Researcher: The target is a RusA family crossover junction endodeoxyribonuclease from Rothia. The site covers several of its strands and the neighboring helix and loop, and the binder is a nanobody.

Target sequence: MQEVSFFVPGVPVPQGSKNAGVRNGRAFMYEANKKHKPWRKKIQDAAEQYRGAFAGETPVHIEETYVFERPPSVKPSKRPHMCVKPDLDKLERSTGDSVSAAKVWQDDSRVVSRFSQKLYEDETHLPLGAHITIREVTE

Starting nanobody: QVQLVESGGGLVQAGGSLRLSCAASGFDTSFIIIYWYRQAPGKEREWVAAIYGRDDTAEYADSVKGRFTISRDNAKNTVYLQMNSLKPEDTAVYYCYVLRGGQYWGQGTQVTVSA

Here is the predicted structure of the unmutated complex.
Amino acid sequence: MQEVSFFVPGVPVPQGSKNAGVRNGRAFMYEANKKHKPWRKKIQDAAEQYRGAFAGETPVHIEETYVFERPPSVKPSKRPHMCVKPDLDKLERSTGDSVSAAKVWQDDSRVVSRFSQKLYEDETHLPLGAHITIREVTE
Amino acid sequence: QVQLVESGGGLVQAGGSLRLSCAASGFDTSFIIIYWYRQAPGKEREWVAAIYGRDDTAEYADSVKGRFTISRDNAKNTVYLQMNSLKPEDTAVYYCYVLRGGQYWGQGTQVTVSA
Repeated sequence: MQEVSFFVPGVPVPQGSKNAGVRNGRAFMYEANKKHKPWRKKIQDAAEQYRGAFAGETPVHIEETYVFERPPSVKPSKRPHMCVKPDLDKLERSTGDSVSAAKVWQDDSRVVSRFSQKLYEDETHLPLGAHITIREVTE
Repeated sequence: QVQLVESGGGLVQAGGSLRLSCAASGFDTSFIIIYWYRQAPGKEREWVAAIYGRDDTAEYADSVKGRFTISRDNAKNTVYLQMNSLKPEDTAVYYCYVLRGGQYWGQGTQVTVSA
């Protein structure tokens, strides 16, 4: 399995923080007719279908696109890019820990390159959440 | 080169069916999320369906749920959109799309549903 991708719906939460739904408790509680999971567990569960995909010393590249809802008060004409928390590097750490916990790769030392971005939903056609691609580096 | 090529569009009467194909090249679609989008005249491009995961889990926009089926044939590296019970409001250019080192769109295939 040389390349896989998966999608994790929801609000991405940075490493060392509570679930982002808790950050705005009203919105979180409003949607709560489903099992409530920490963001890291949601990533792990979505990644688990690819357990063992990059075994041993296999070098990998990971791509992470985090899509967030634009608040009504934040206009695209004034702030086209998401220059607010959560920090991208903390989102990356949360994803890396969760993928490692799913045993998709042996450990995160196998990641030899990475591309990550934060986007508001109107900057892309992608649904809200995290869009993760992992591929073997063959060179 | 990542490339997506749609085909199978055409003119069909309301209530009819069409099957769209998205042939991929430059990457293996197995285990990669592939999306269908559509754009009606004067409207923004909207999501229609996605297929992902080892078990080919499918998700659909509410407007097409129960009428459209996304599937793929990994041997042909091709994703399909079976469209049944077509309505005039399904008239649009249909695009397949992948996020893989960048955003890649096909050129689109026109679907026209006459009353």

How do they meet?

Modeller: All structures and outcomes here are computed, so each statement about binding is a prediction, not a measurement. Numbering is sequential along each chain, without an antibody scheme. In the binder's CDR1, Phe31 and Ile33 hydrogen bond through their backbones to target Ser5, on a strand. Binder Tyr35, Tyr37 and Tyr97 meet the target loop at His125 and Leu126, while Arg54 in CDR2 reaches target Gln49 in the helix.

Researcher: With that as the parent sequence, what does Phe31 to Trp do?

Modeller: It is predicted to weaken binding greatly. Phe31 rests against target Met1, Val4 and Tyr50, with backbone hydrogen bonds to Ser5 and Tyr50. The Trp design has no reliable placement, perhaps because the larger ring fits poorly there.

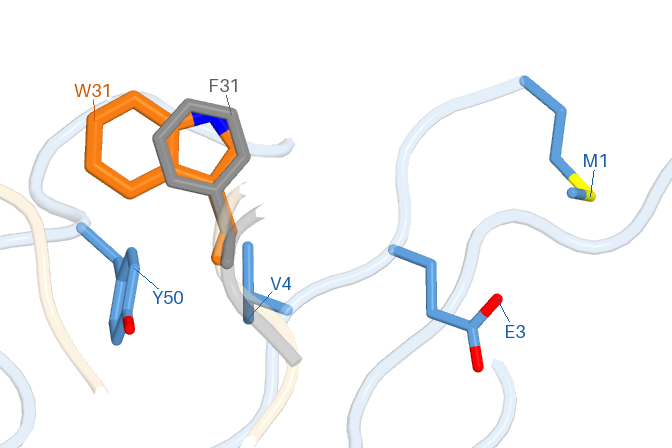
Phe31 to Trp, with the old side chain gray, the new one orange, and target Met1, Glu3, Val4 and Tyr50 blue. Here and below, any dashes link polar atoms that lie close in one sampled model; the description keeps to bonds found in a majority of the models.

Researcher: And Gln103 to Met, in CDR3?

Modeller: That design scores below the parent sequence. Gln103 only grazes target Thr124 and the new binding mode is uncertain, so the contacts do not explain the drop.

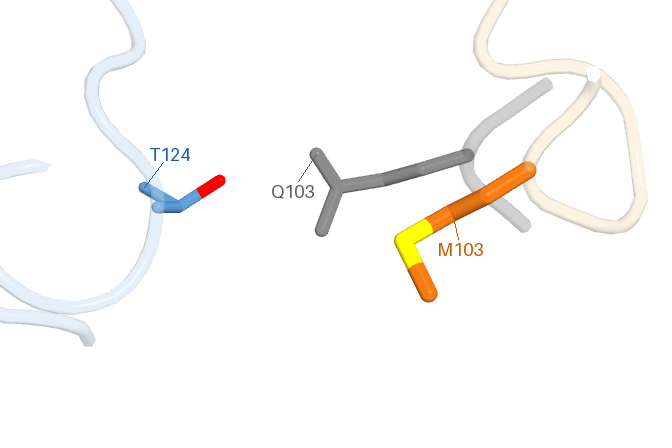
Gln103 to Met beside target Thr124.

Researcher: What about Phe31 to Leu?

Modeller: The calculation disfavors it. Leucine may not reproduce the ring's fit against target Met1, Val4 and Tyr50, though there is no dependable structure to confirm that.

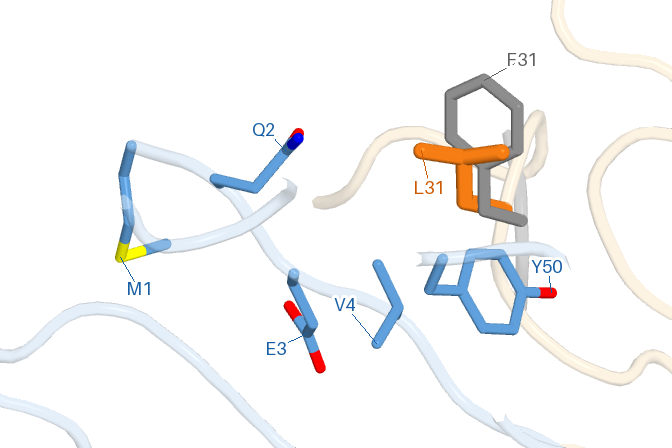
Phe31 to Leu near target Met1, Val4 and Tyr50.

Researcher: Ile33 to Asp together with Tyr35 to Ser?

Modeller: The pair is predicted to be very damaging. Ile33 lies against target Ser5, Phe6 and Phe7, while Tyr35 touches target Leu126 and hydrogen bonds to His131. The design cannot be placed reliably. Small polar side chains probably give up that packing, but the blame cannot be divided.

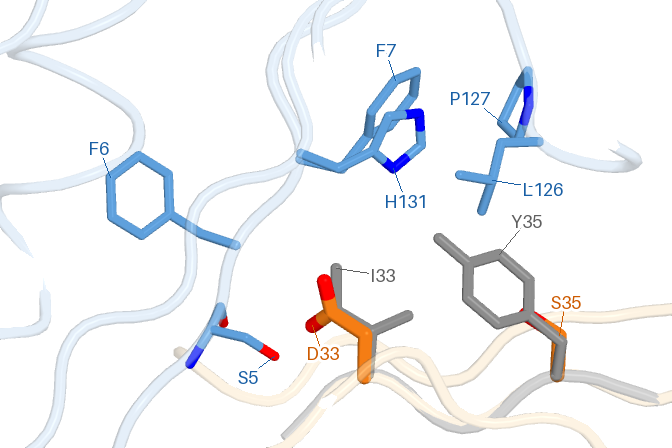
Ile33 to Asp and Tyr35 to Ser, overlaid on the earlier pose, with target Phe6, Phe7, Leu126 and His131.

Researcher: How do Tyr35 to Arg and Leu99 to Asp fare?

Modeller: Together they score far below the parent sequence. Tyr35 and Leu99, in CDR3, both contact target His131. The new arrangement is unresolved, but charged groups may suit this partly nonpolar patch poorly.

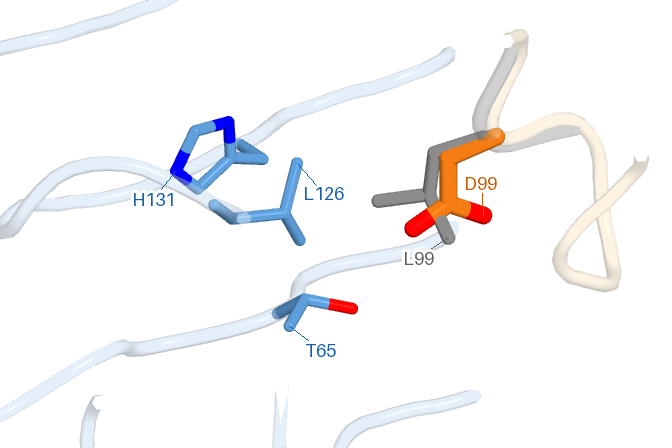
Leu99 to Asp, overlaid on the earlier pose, with target Thr65, Leu126 and His131.

Researcher: And Ile32 to Tyr, in CDR1?

Modeller: It is predicted to weaken binding. Ile32 sits against target Glu3 and Val4. A bulky ring might disturb that fit along the strand, although the model cannot say where it lies.

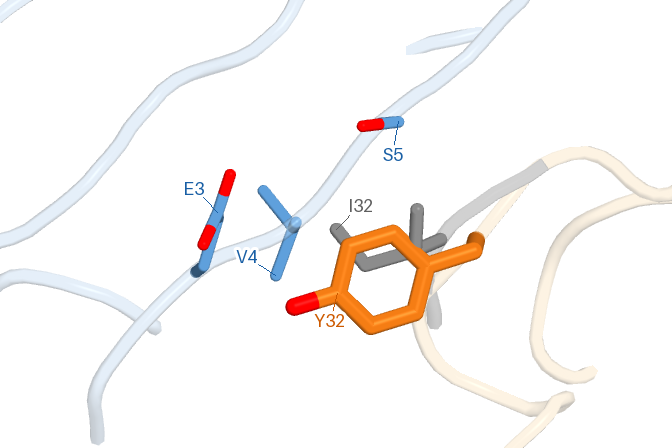
Ile32 to Tyr beside target Glu3, Val4 and Ser5.

Researcher: What happens with Arg100 to Asn, in CDR3?

Modeller: It is strongly disfavored by the calculation. Arg100 forms a salt bridge with target Glu3, despite lying near the like charge of target Arg135. Asparagine may fail to keep a useful contact with Glu3, but no trustworthy pose emerges.

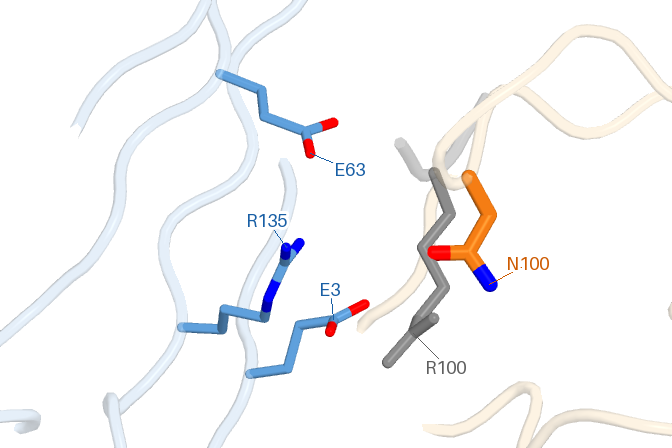
Arg100 to Asn with target Glu3, Glu63 and Arg135.

Researcher: And Phe31 to Gly?

Modeller: It is predicted to strengthen binding, and this design becomes the parent sequence. Glycine loses the ring's packing but keeps the backbone hydrogen bonds to target Ser5 and Tyr50. In CDR2, Tyr52 now leans on target Ala46 and Tyr50, and Arg54 on Tyr50 too. Meanwhile binder Ile32, Tyr97 and Gly101 lose contacts with target Val4, Leu126 and Glu63, respectively. Removing the side chain may let CDR2 settle against the helix. Size alone is not the explanation, since leucine scores below phenylalanine.

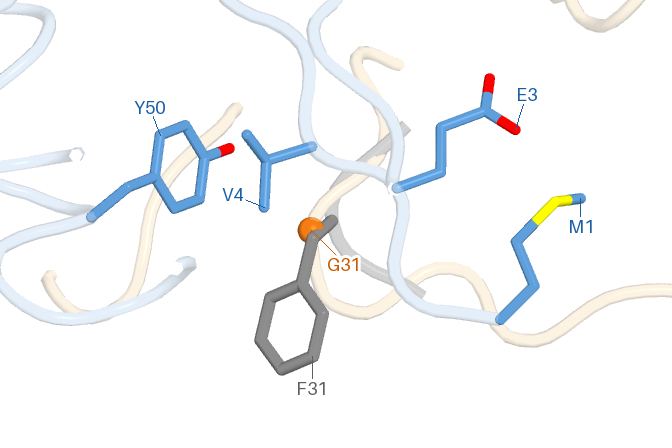
Phe31 to Gly near target Met1, Val4 and Tyr50.

Researcher: What does Leu99 to Tyr do?

Modeller: It scores below the new parent sequence. Leu99 has no stable target contact at this stage, and tyrosine only brushes target Glu63. Binder Tyr52 gains contacts with target Phe7, but Tyr52 and Arg54 stop packing against target Tyr50, and Arg54 loses a hydrogen bond to the backbone of target Arg51. Those losses may outweigh the gain.

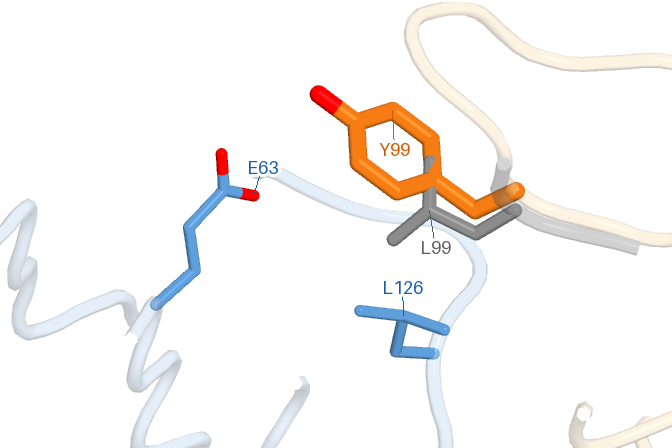
Leu99 to Tyr with target Glu63 and Leu126.

Researcher: Ile33 to Leu with Arg100 to Ser?

Modeller: That is predicted to be highly advantageous, and both mutations carry forward. Leu33 keeps the backbone hydrogen bond to target Ser5 and the packing along Ser5, Phe6 and Phe7. Arg100 only skims target Glu3 in the parent sequence, whereas Ser100 hydrogen bonds to it. Binder Tyr97 also gains packing and a hydrogen bond with target His125. A short hydroxyl side chain may suit Glu3 without bringing positive charge near target Arg135, but neither mutation can be credited alone.

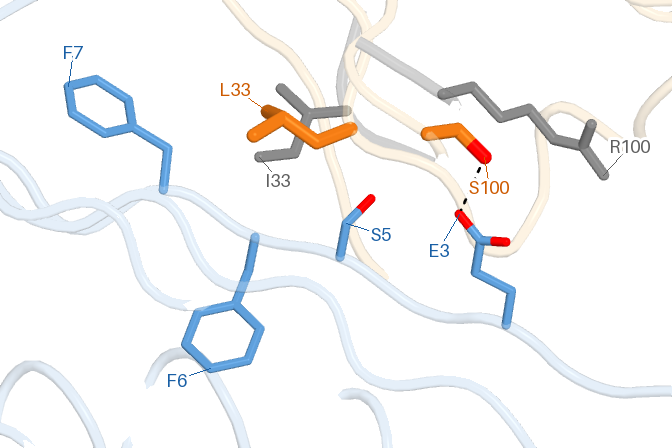
Ile33 to Leu and Arg100 to Ser with target Glu3, Ser5, Phe6 and Phe7.

Researcher: And Gly101 to Pro, in CDR3?

Modeller: It is predicted to be tolerated, scoring about level with the parent sequence, which keeps glycine. A glancing contact with target Arg135 gives way to one with Glu3, and binder Ser100 gains packing against target Thr133. Position 101 seems peripheral here.

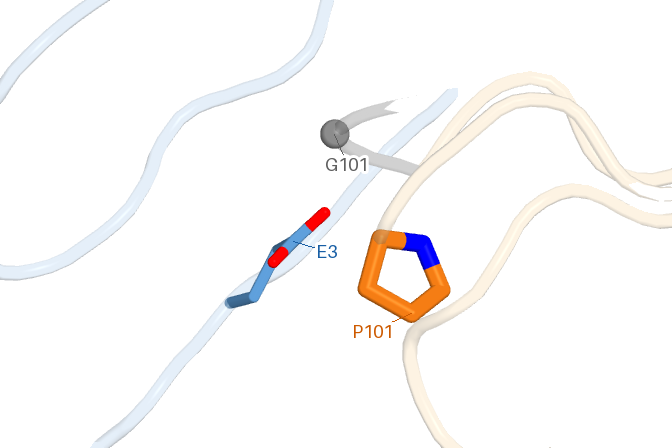
Gly101 to Pro near target Glu3, with the old binder overlaid on the new pose.

Researcher: What about Leu33 to Ile, Tyr35 to Arg and Ser100 to Asp?

Modeller: The calculation strongly disfavors that design, and its pose is uncertain. Position 33 reverts to its earlier side chain along the strand, and position 35 loses the ring that covers target Leu126 and His131. Aspartate may also repel target Glu3, serine's hydrogen bond partner. Any of these could contribute.

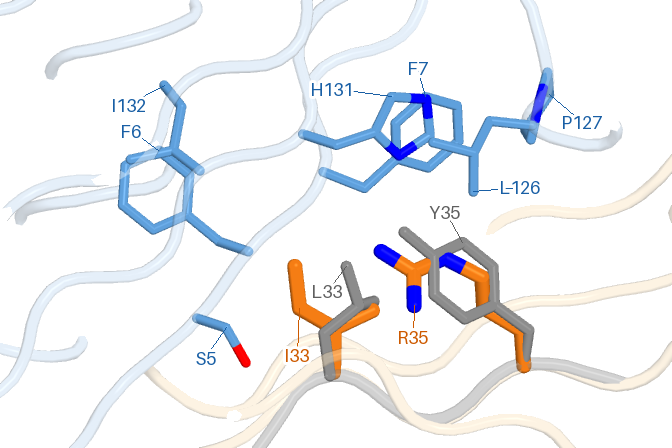
Tyr35 to Arg and Leu33 to Ile, overlaid on the earlier pose, with target Phe6, Phe7, Leu126 and His131.

Researcher: Gly53 to Val, Leu99 to Glu and Gly101 to Thr?

Modeller: They are predicted to weaken binding sharply. Gly53, in CDR2, hydrogen bonds through its backbone to target Tyr50, while Leu99 and Gly101 hardly reach target Thr133 and Arg135. Valine might crowd the helix, or glutamate might repel target Glu63, but without a credible pose both remain guesses.

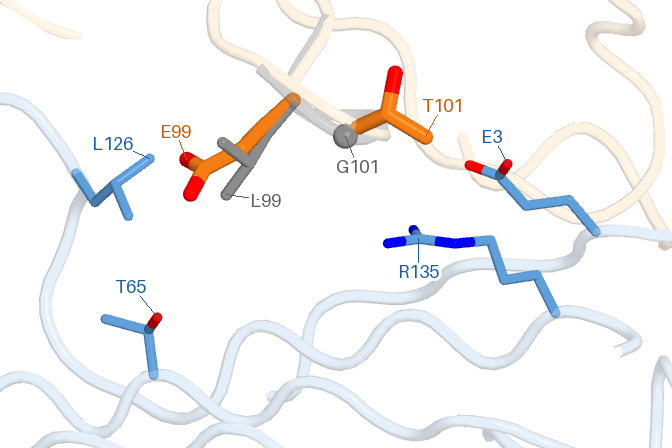
Leu99 to Glu and Gly101 to Thr, overlaid on the earlier pose, with target Glu3, Thr65, Leu126 and Arg135.

Researcher: How about Leu33 to Val with Arg54 to Gly?

Modeller: This design scores far below the parent sequence and has no settled placement. Valine may be too short to cover target Phe6 and Phe7. Glycine removes a side chain that lies against target Gln49 and Tyr50 and hydrogen bonds to the backbones of Gln49 and Arg51. The two effects cannot be separated.

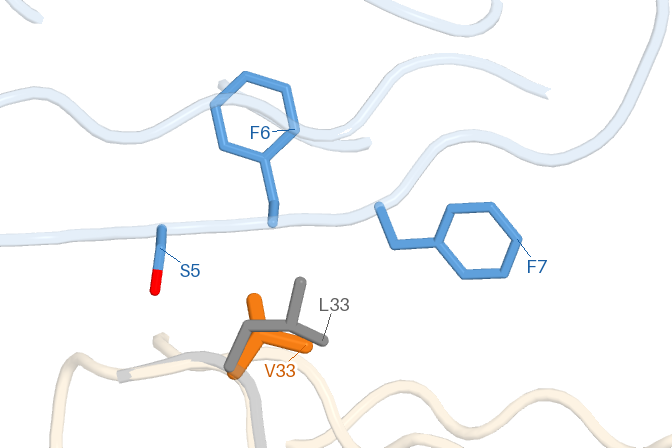
Leu33 to Val, overlaid on the earlier pose, with target Ser5, Phe6 and Phe7.

Researcher: And Asp28 to Thr, Arg54 to His and Leu99 to Tyr?

Modeller: The combination is favored by the calculation, and all three carry forward. Position 28, in CDR1, has no stable target contact before or after. His54 keeps the backbone hydrogen bond to target Gln49 but loses arginine's other contacts. Where Leu99 only skims target Thr133, Tyr99 rests against target Glu63 and hydrogen bonds to it. That may help, yet the same mutation alone is disfavored in an earlier parent sequence, so any benefit seems to depend on context.

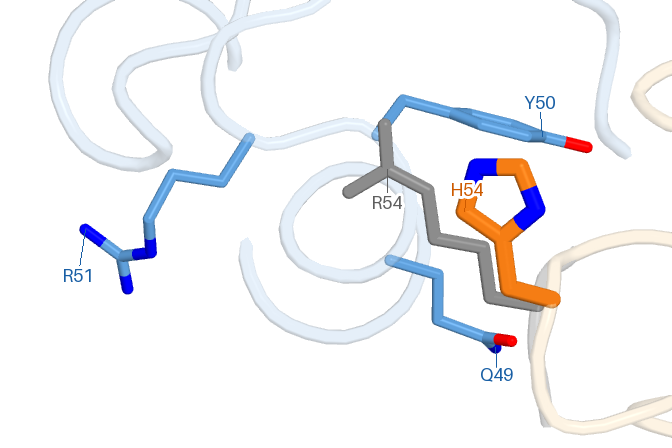
Arg54 to His with target Gln49, Tyr50 and Arg51.

Researcher: Which design comes out best overall?

Modeller: That one, which scores far above the start and has a confidently modelled interface. It carries Asp28 to Thr, Phe31 to Gly, Ile33 to Leu, Arg54 to His, Leu99 to Tyr and Arg100 to Ser.

Final sequence: QVQLVESGGGLVQAGGSLRLSCAASGFTTSGILIYWYRQAPGKEREWVAAIYGHDDTAEYADSVKGRFTISRDNAKNTVYLQMNSLKPEDTAVYYCYVYSGGQYWGQGTQVTVSA

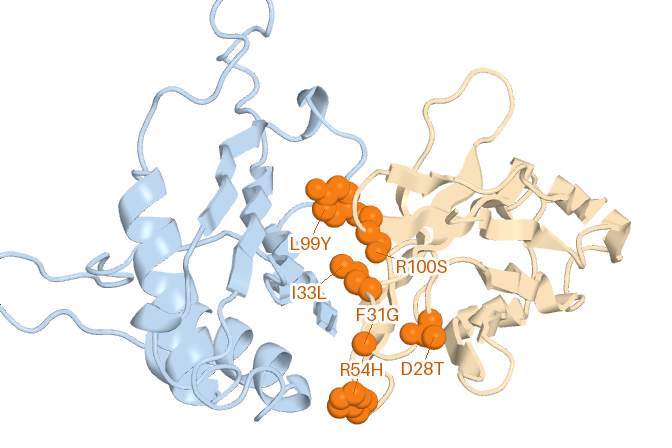
The final complex, with the target pale blue, the binder pale orange and side chains that differ from the start as orange spheres.

Researcher: So what does this target want from a binder?

Modeller: The predictions favor backbone hydrogen bonds from CDR1 to target Ser5, with glycine at binder position 31 and the nonpolar Ile32 and Leu33 along the strand. They favor designs with aromatic cover on either side: binder Tyr52 against the helix, and Tyr35, Tyr37, Trp47, Tyr97 and Trp105 around the target loop from His125 to Pro127, although only Tyr35 among these is varied. In the best design, the backbones of binder Gly53 and His54 engage target Tyr50 and Gln49, while the hydroxyl-bearing Tyr99 and Ser100 meet target Glu63 and Glu3.

The calculation disfavors Trp or Leu at binder position 31, Tyr at 32, Asn at 100 and Met at 103. Designs that replace Tyr35 or put acidic side chains at 33, 99 or 100 also score far below their parent sequences, though that evidence comes entirely from combined mutations.